The target was a JAB domain-containing protein from an unclassified Candidatus Bathyarchaeota archaeon.

Target sequence: MNKILIINQSVLDSILSYAKMAYPKESILILQGKTTKKSIEVNEVIIPPFATHGQGFSSFSPFMLPISFSIVGVAHSHPSGVLLPSTYDLNHVYGKFMIIVVYPFETEDNIAVFNKDGNQIQFEIADDT

Starting minibinder: NEEYEILKKMLKNLEKILAELEKAIEEEMKSKNKDRKLINKLLRAYAIFMKQYDRVVEEIEKMEREMAQ

Predicted starting complex, target first:
Amino acid sequence: MNKILIINQSVLDSILSYAKMAYPKESILILQGKTTKKSIEVNEVIIPPFATHGQGFSSFSPFMLPISFSIVGVAHSHPSGVLLPSTYDLNHVYGKFMIIVVYPFETEDNIAVFNKDGNQIQFEIADDT
Amino acid sequence: NEEYEILKKMLKNLEKILAELEKAIEEEMKSKNKDRKLINKLLRAYAIFMKQYDRVVEEIEKMEREMAQ
């Protein structure tokens, strides 16, 4: 099903700020959202229970979270600047898509979104300020 | 229990990012040539993490009340 992916401005800002503050370490955020017939709206982030480093991520399942969340995806930072998912990233997609965010973590030019197959998908930014 | 420990770890991570954002906001507000766009970006990020913080605290407190029964 073709759906429009909408990232709220505040979510984008939180992804960028979190990645920047974790630099030079990789950071991971779980993405919460609202799904309709036509769209997926990313409106919140979930900080995982493991360290900001990626090492704990491989043993974590979103189903272990004690609060029921509408998980739509995951955001992975790449301090290296590579704006593409790794094989590791593609094997650890929770939800429907993955956001890759790269150094210098400044603007939407530093992110790209990929589906579970590793194909880039389009997104819109919604002003929720 | 396992659920409670997960929430406590999430809370610790939230406290860390909120403190870092508060510091970054304070430092920019004190700057001679403060960047209003950066301040607003940091405030929006702060609001997102604060929202999650409130939800995590609420659930922890609920569990603690249930444990006390």

All structures and effects described here were computed, with designs judged at their predicted interfaces rather than measured.

The first step swapped I6A and R55K in the binder and was predicted to be neutral. Alanine kept the target's P49 but no longer reached M64 or P66. Lysine preserved the salt bridge to target E44 while giving up Q32 and F69, so those lost contacts appeared dispensable. The starting design remained the template.

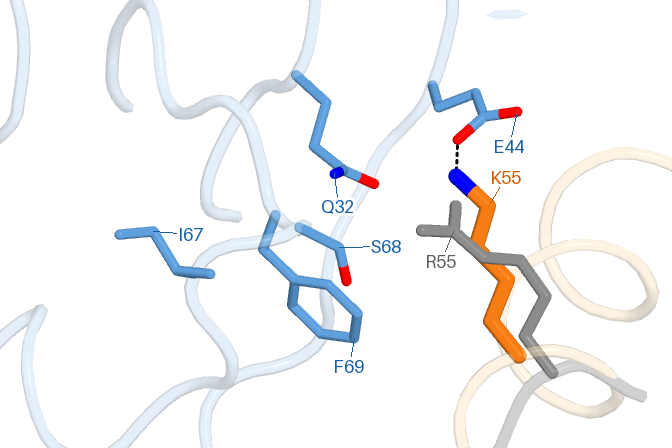
R55K near target Q32, E44 and F69, with the old side chain gray, the new one orange and target residues blue. Here and below, any dashes link polar atoms that lie close in one sampled model; a bond that most other predictions lack is treated as absent in the text.

With N13L and N40R, predicted affinity decreased sharply. Leucine stayed against target I47 and added P49, but could not make asparagine's hydrogen bond to the P48 backbone. Position 40 had no lasting target contact either way, and the cost could not be assigned to one swap.

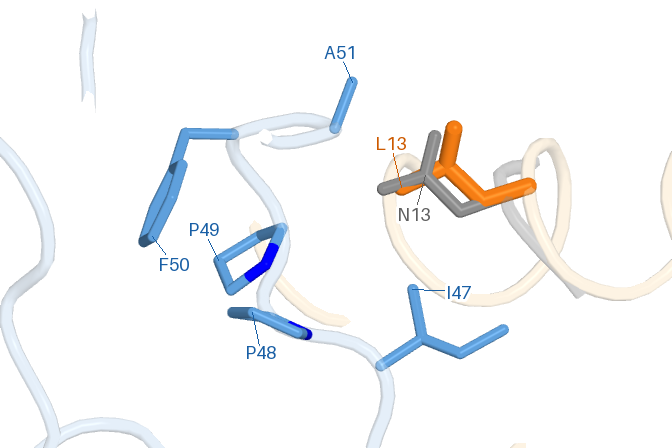
N13L beside target I47, P48 and P49.

E2M with M10L underperformed badly in silico, yielding no reliable bound structure. Binder E2 had only grazed target M64, whereas M10 had lain against P49 and L65. Branched leucine may have fitted there less well than flexible methionine.

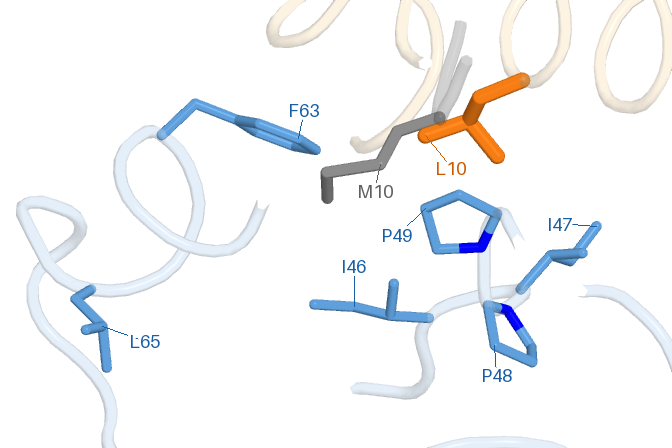
M10L among target P48, P49 and L65.

L7Y and Q52E came out far behind in the prediction, again without a trustworthy complex. Binder L7 had rested on target P66 and I67, and Q52 had touched I46 and hydrogen-bonded to the I47 backbone. Glutamate cannot donate that bond, though the bulkier tyrosine could also have interfered.

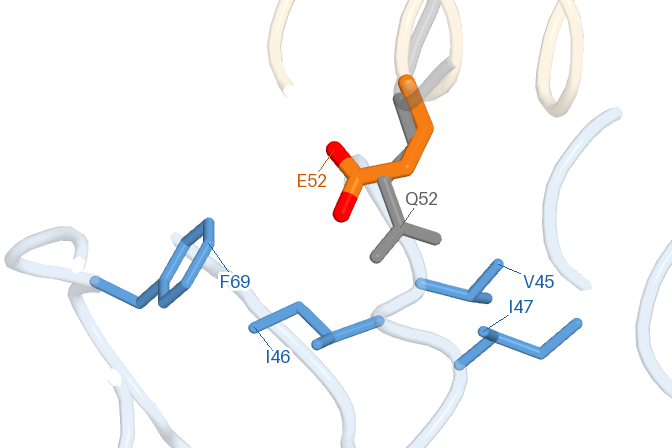
Q52E near target I46 and I47, with the variant overlaid on the template's pose.

The I48V, F49I variant was expected to be a much weaker binder and could not be placed with confidence. Binder I48 had contacted target S10, S14 and V45, while the F49 ring had nestled among S14, Y18, L29, V45 and I47. Shrinking both probably left this largely hydrophobic patch underfilled.

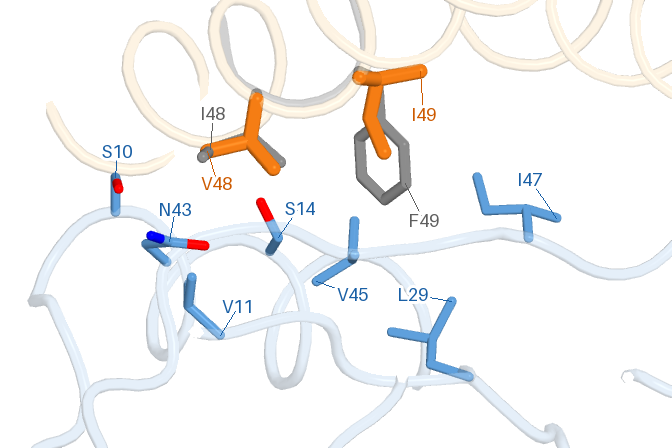
I48V and F49I facing target S10, S14, L29, V45 and I47.

Pairing L14F with R55K was predicted to be strongly deleterious. The ring added target I46 to leucine's contact with I47, and binder Q52 turned from the I47 backbone toward Q32 and E44. K55 again held its salt bridge to E44. Since that swap had been tolerated earlier, suspicion fell on a purely nonpolar ring at 14.

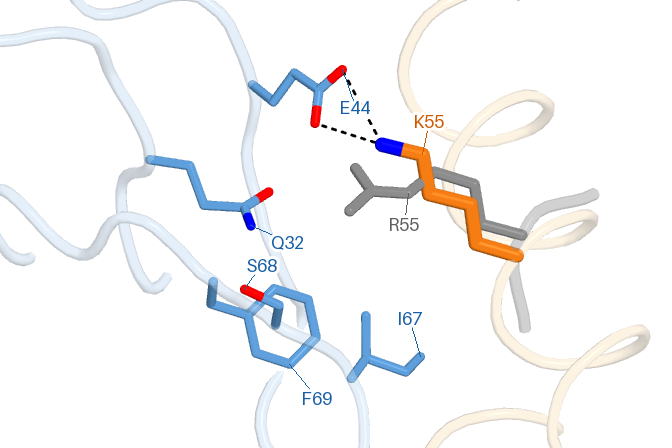
R55K beside target Q32, E44 and F69.

Predicted affinity fell with L7F and K9I. Phenylalanine retained target P66 but lost I67, and isoleucine met P49 just as lysine had. The extra hydrophobicity brought neither position a new partner.

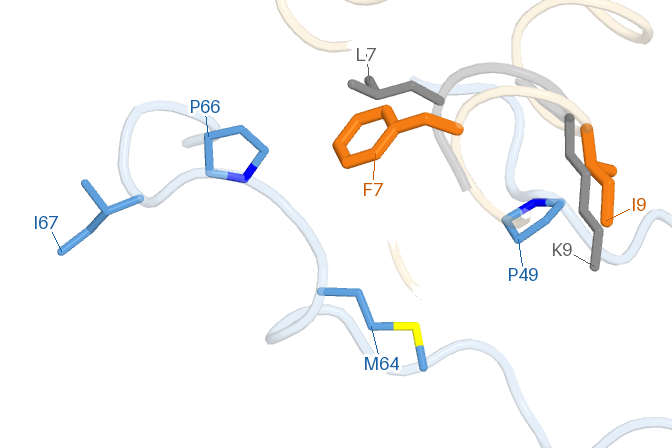
L7F and K9I along target P49, M64, P66 and I67.

Q52E with R55V underperformed heavily in silico, with no dependable placement on the target. The pair removed the donor to the target's I47 backbone and the salt bridge to E44, while adding negative charge near that glutamate. Both designs carrying Q52E had now lost their pose, which suggested, without isolating it, that an acid suited this position poorly.

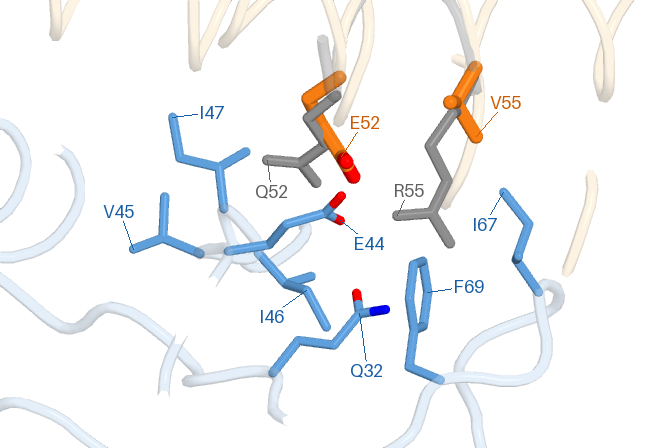
Q52E and R55V near target Q32, E44, I46 and I47, with the variant superposed on the template's pose.

E3R and R55K left predicted affinity essentially unchanged. Position 3 leaned on target P66 with either charge, and lysine once more paired with E44. A positive charge at 55 seemed to matter more than arginine's other contacts.

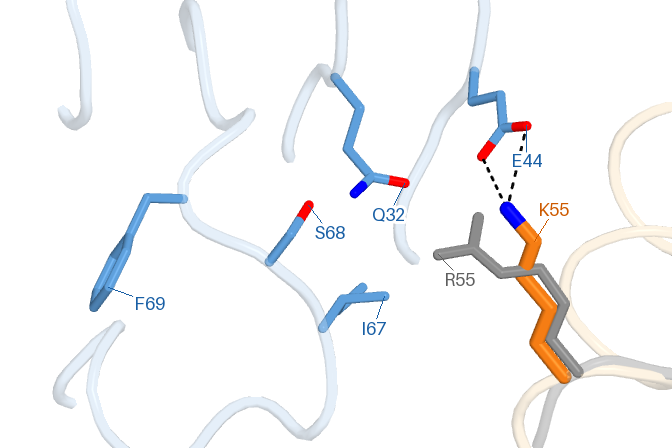
R55K with target Q32, E44 and F69.

E20Q with A24L came out behind in the prediction. Glutamine kept glutamate's contact with target M21, and leucine pressed against that methionine where alanine had only brushed it. These contacts did not explain the decline.

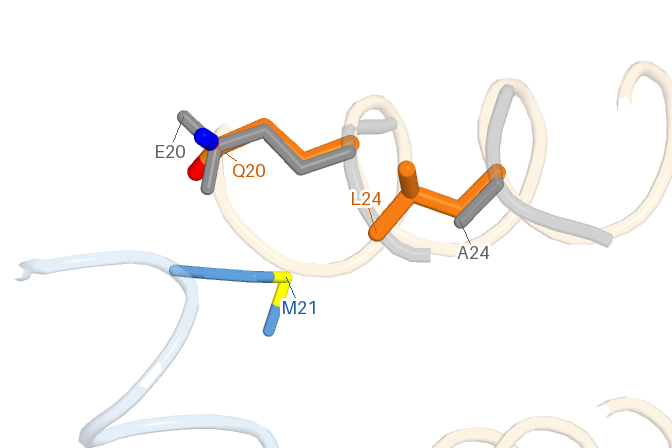
E20Q and A24L around target M21.

With L14Y and L38E, predicted affinity increased. Tyrosine kept the contact with target I47 and added a hydrogen bond to its backbone, while binder Q52 moved from there to Q32 and the V45 backbone. E38 only skimmed target K20, where leucine had made no lasting contact. The contrast with L14F pointed to tyrosine's hydroxyl as a likely contributor, though neither swap was tested alone. This design became the template.

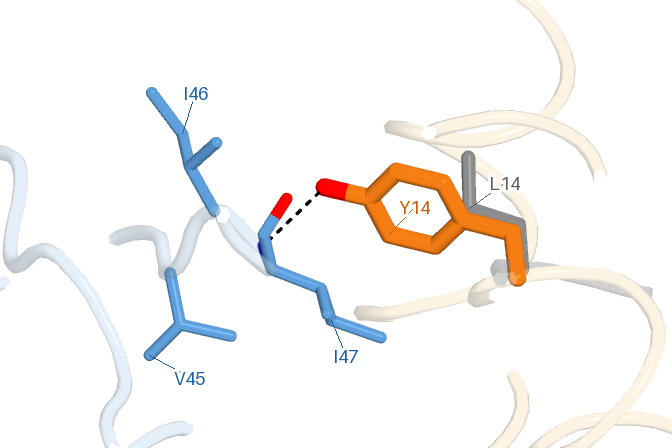
L14Y beside target V45, I46 and I47.

L21F and K41H were predicted to be severely deleterious. Phenylalanine added target S17 to the contact with M21. Histidine, however, only grazed D13 and S17, whereas lysine had lain along D13 and hydrogen-bonded to the E106 backbone. Lysine's reach and charge may have been missed, or the ring at 21 may have been too bulky.

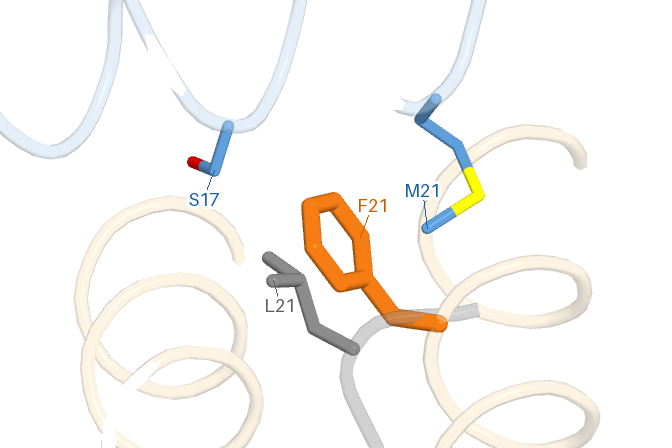
L21F against target S17 and M21.

The L21T, K51E variant was expected to bind far more weakly. Threonine still met target M21, although binder E20 lost its contact there. At 51, a salt bridge with target E44 gave way to two negative charges close together, making repulsion a plausible cause.

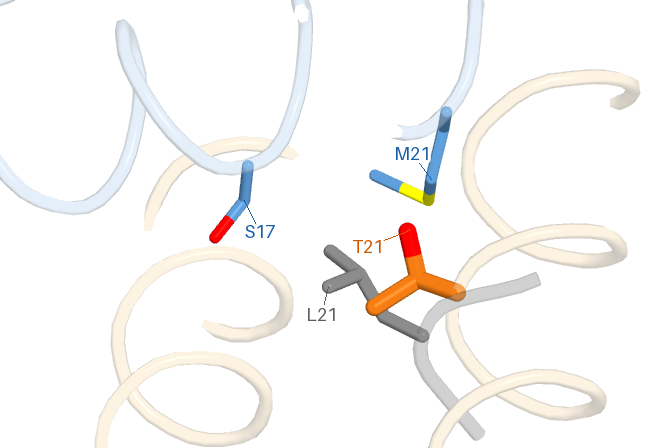
L21T next to target S17 and M21.

I6Q with I48Q outperformed the template in silico. Isoleucine 6 had by now touched only target P49; glutamine added F60, M64 and a hydrogen bond to the S59 backbone. Q48 gave up isoleucine's contact with target S14 but hydrogen-bonded to S10 and the backbones of N43 and V45. Both amides apparently satisfied polar groups that a hydrocarbon could not. Binder M10 also shifted from target L65 to F60. Both swaps were carried into the new template.

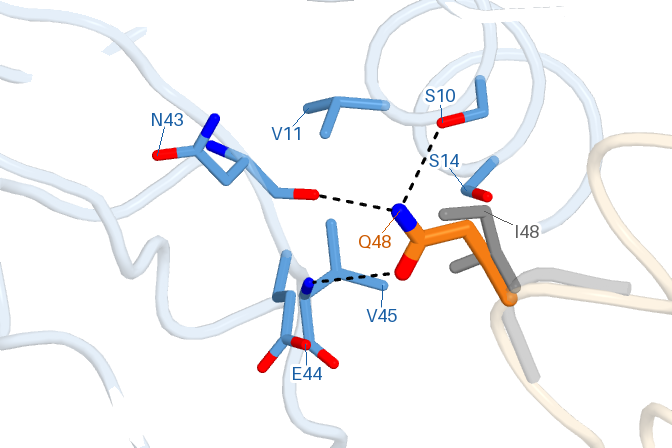
I48Q among target S10, S14, N43 and V45.

E38S and V56A came out level in the prediction. Serine removed a negative charge near target E106, while alanine lost valine's contact with L65 and only brushed M64. The effects may have cancelled, or both may have been minor, and the template stayed.

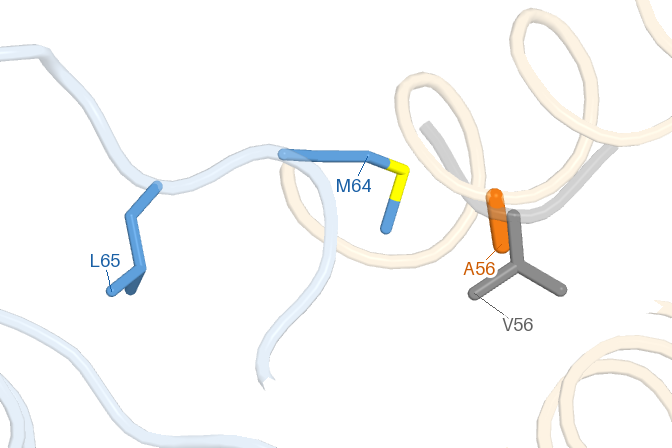
V56A near target M64 and L65.

E3M with N13L was predicted to be neutral. Methionine made lighter contact with target M64 than glutamate had, and leucine kept I47 without the hydrogen bond to the P48 backbone. That bond therefore looked optional in this template, cautioning against blaming N13L alone for the earlier drop with N40R.

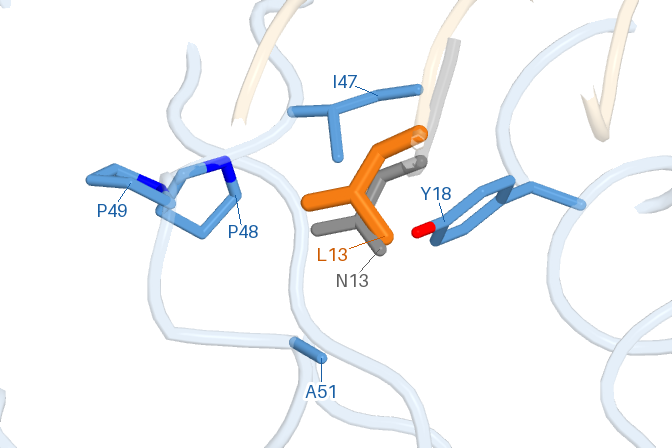
N13L beside target I47, P48 and P49.

Predicted affinity dropped steeply with Y14L and A45L. Reverting position 14 removed its hydrogen bond to the target's I47 backbone. L45 pressed into target S14, S17 and Y18, where alanine had sat lightly by D13, S14 and S17. The binder shifted and its Q6 lost the bond to the S59 backbone, suggesting that bulk at 45 compounded the missing hydroxyl.

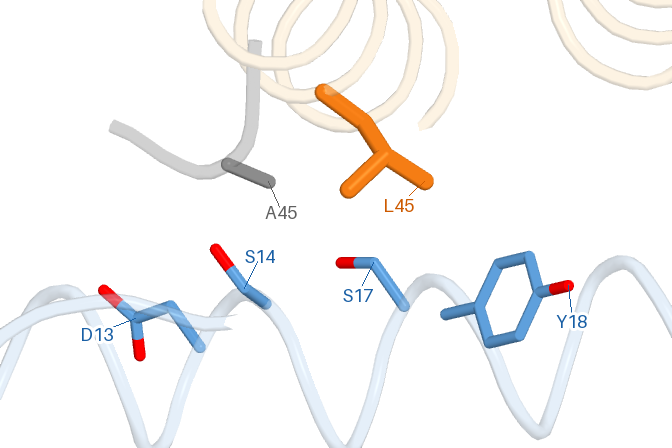
A45L facing target D13, S14, S17 and Y18.

M10R with A45S underperformed in silico. Serine gained a hydrogen bond to target S17, but arginine kept no stable contact where methionine had covered P49 and F60. Binder Q6 also lost P49 and the S59 backbone. A charged side chain was probably a poor match for this nonpolar surface.

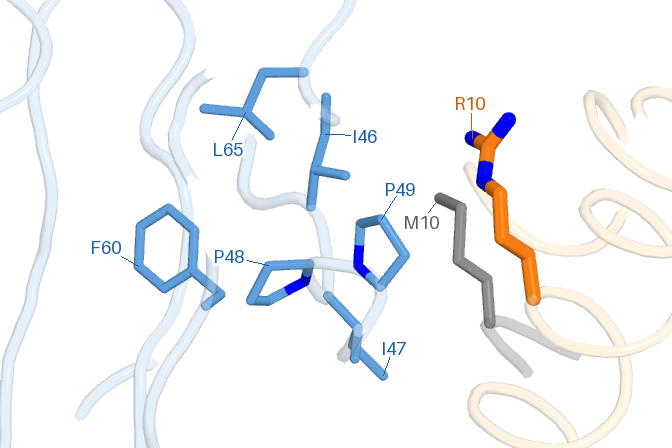
M10R near target P49, F60 and L65.

The best design overall carried I6Q, L14Y, L38E and I48Q. It was expected to be a much stronger binder than the start, and its interface was predicted with confidence.

Final minibinder: NEEYEQLKKMLKNYEKILAELEKAIEEEMKSKNKDRKEINKLLRAYAQFMKQYDRVVEEIEKMEREMAQ

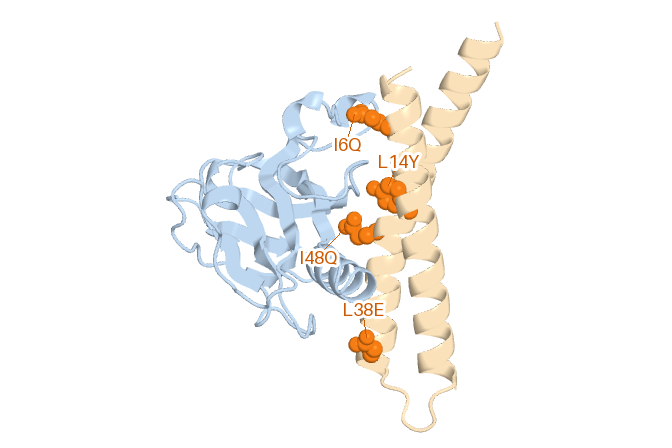
The final complex, with the target pale blue, the binder pale orange and side chains differing from the start as orange spheres.

The predictions favored a hydrophobic center bordered by hydrogen bonds to the target's backbone. In that center, binder F49 supplied a large ring against target Y18, L29, V45 and I47, M10 a flexible nonpolar chain over P49 and F60, and I17 and L21 aliphatic cover for M21. Around it, the favored residues were tyrosine at 14 for the I47 backbone, glutamine at 6 for the S59 backbone, and glutamine at 48 for S10, N43 and V45.

The target's acids were best met by positive side chains, with binder K41 and R44 at D13, and K51 and either arginine or lysine at 55 at E44. Neutral Q52 also hydrogen-bonded to E44 in the final model. Binder position 3 tolerated varied chemistry.

Because swaps came in pairs, the warnings remained inferences. The predictions disfavored acids at binder positions 51 and 52, smaller residues at 48 and 49 together, replacements for M10, L21 or K41, aromatics at 7, phenylalanine at 14 and bulk at 45.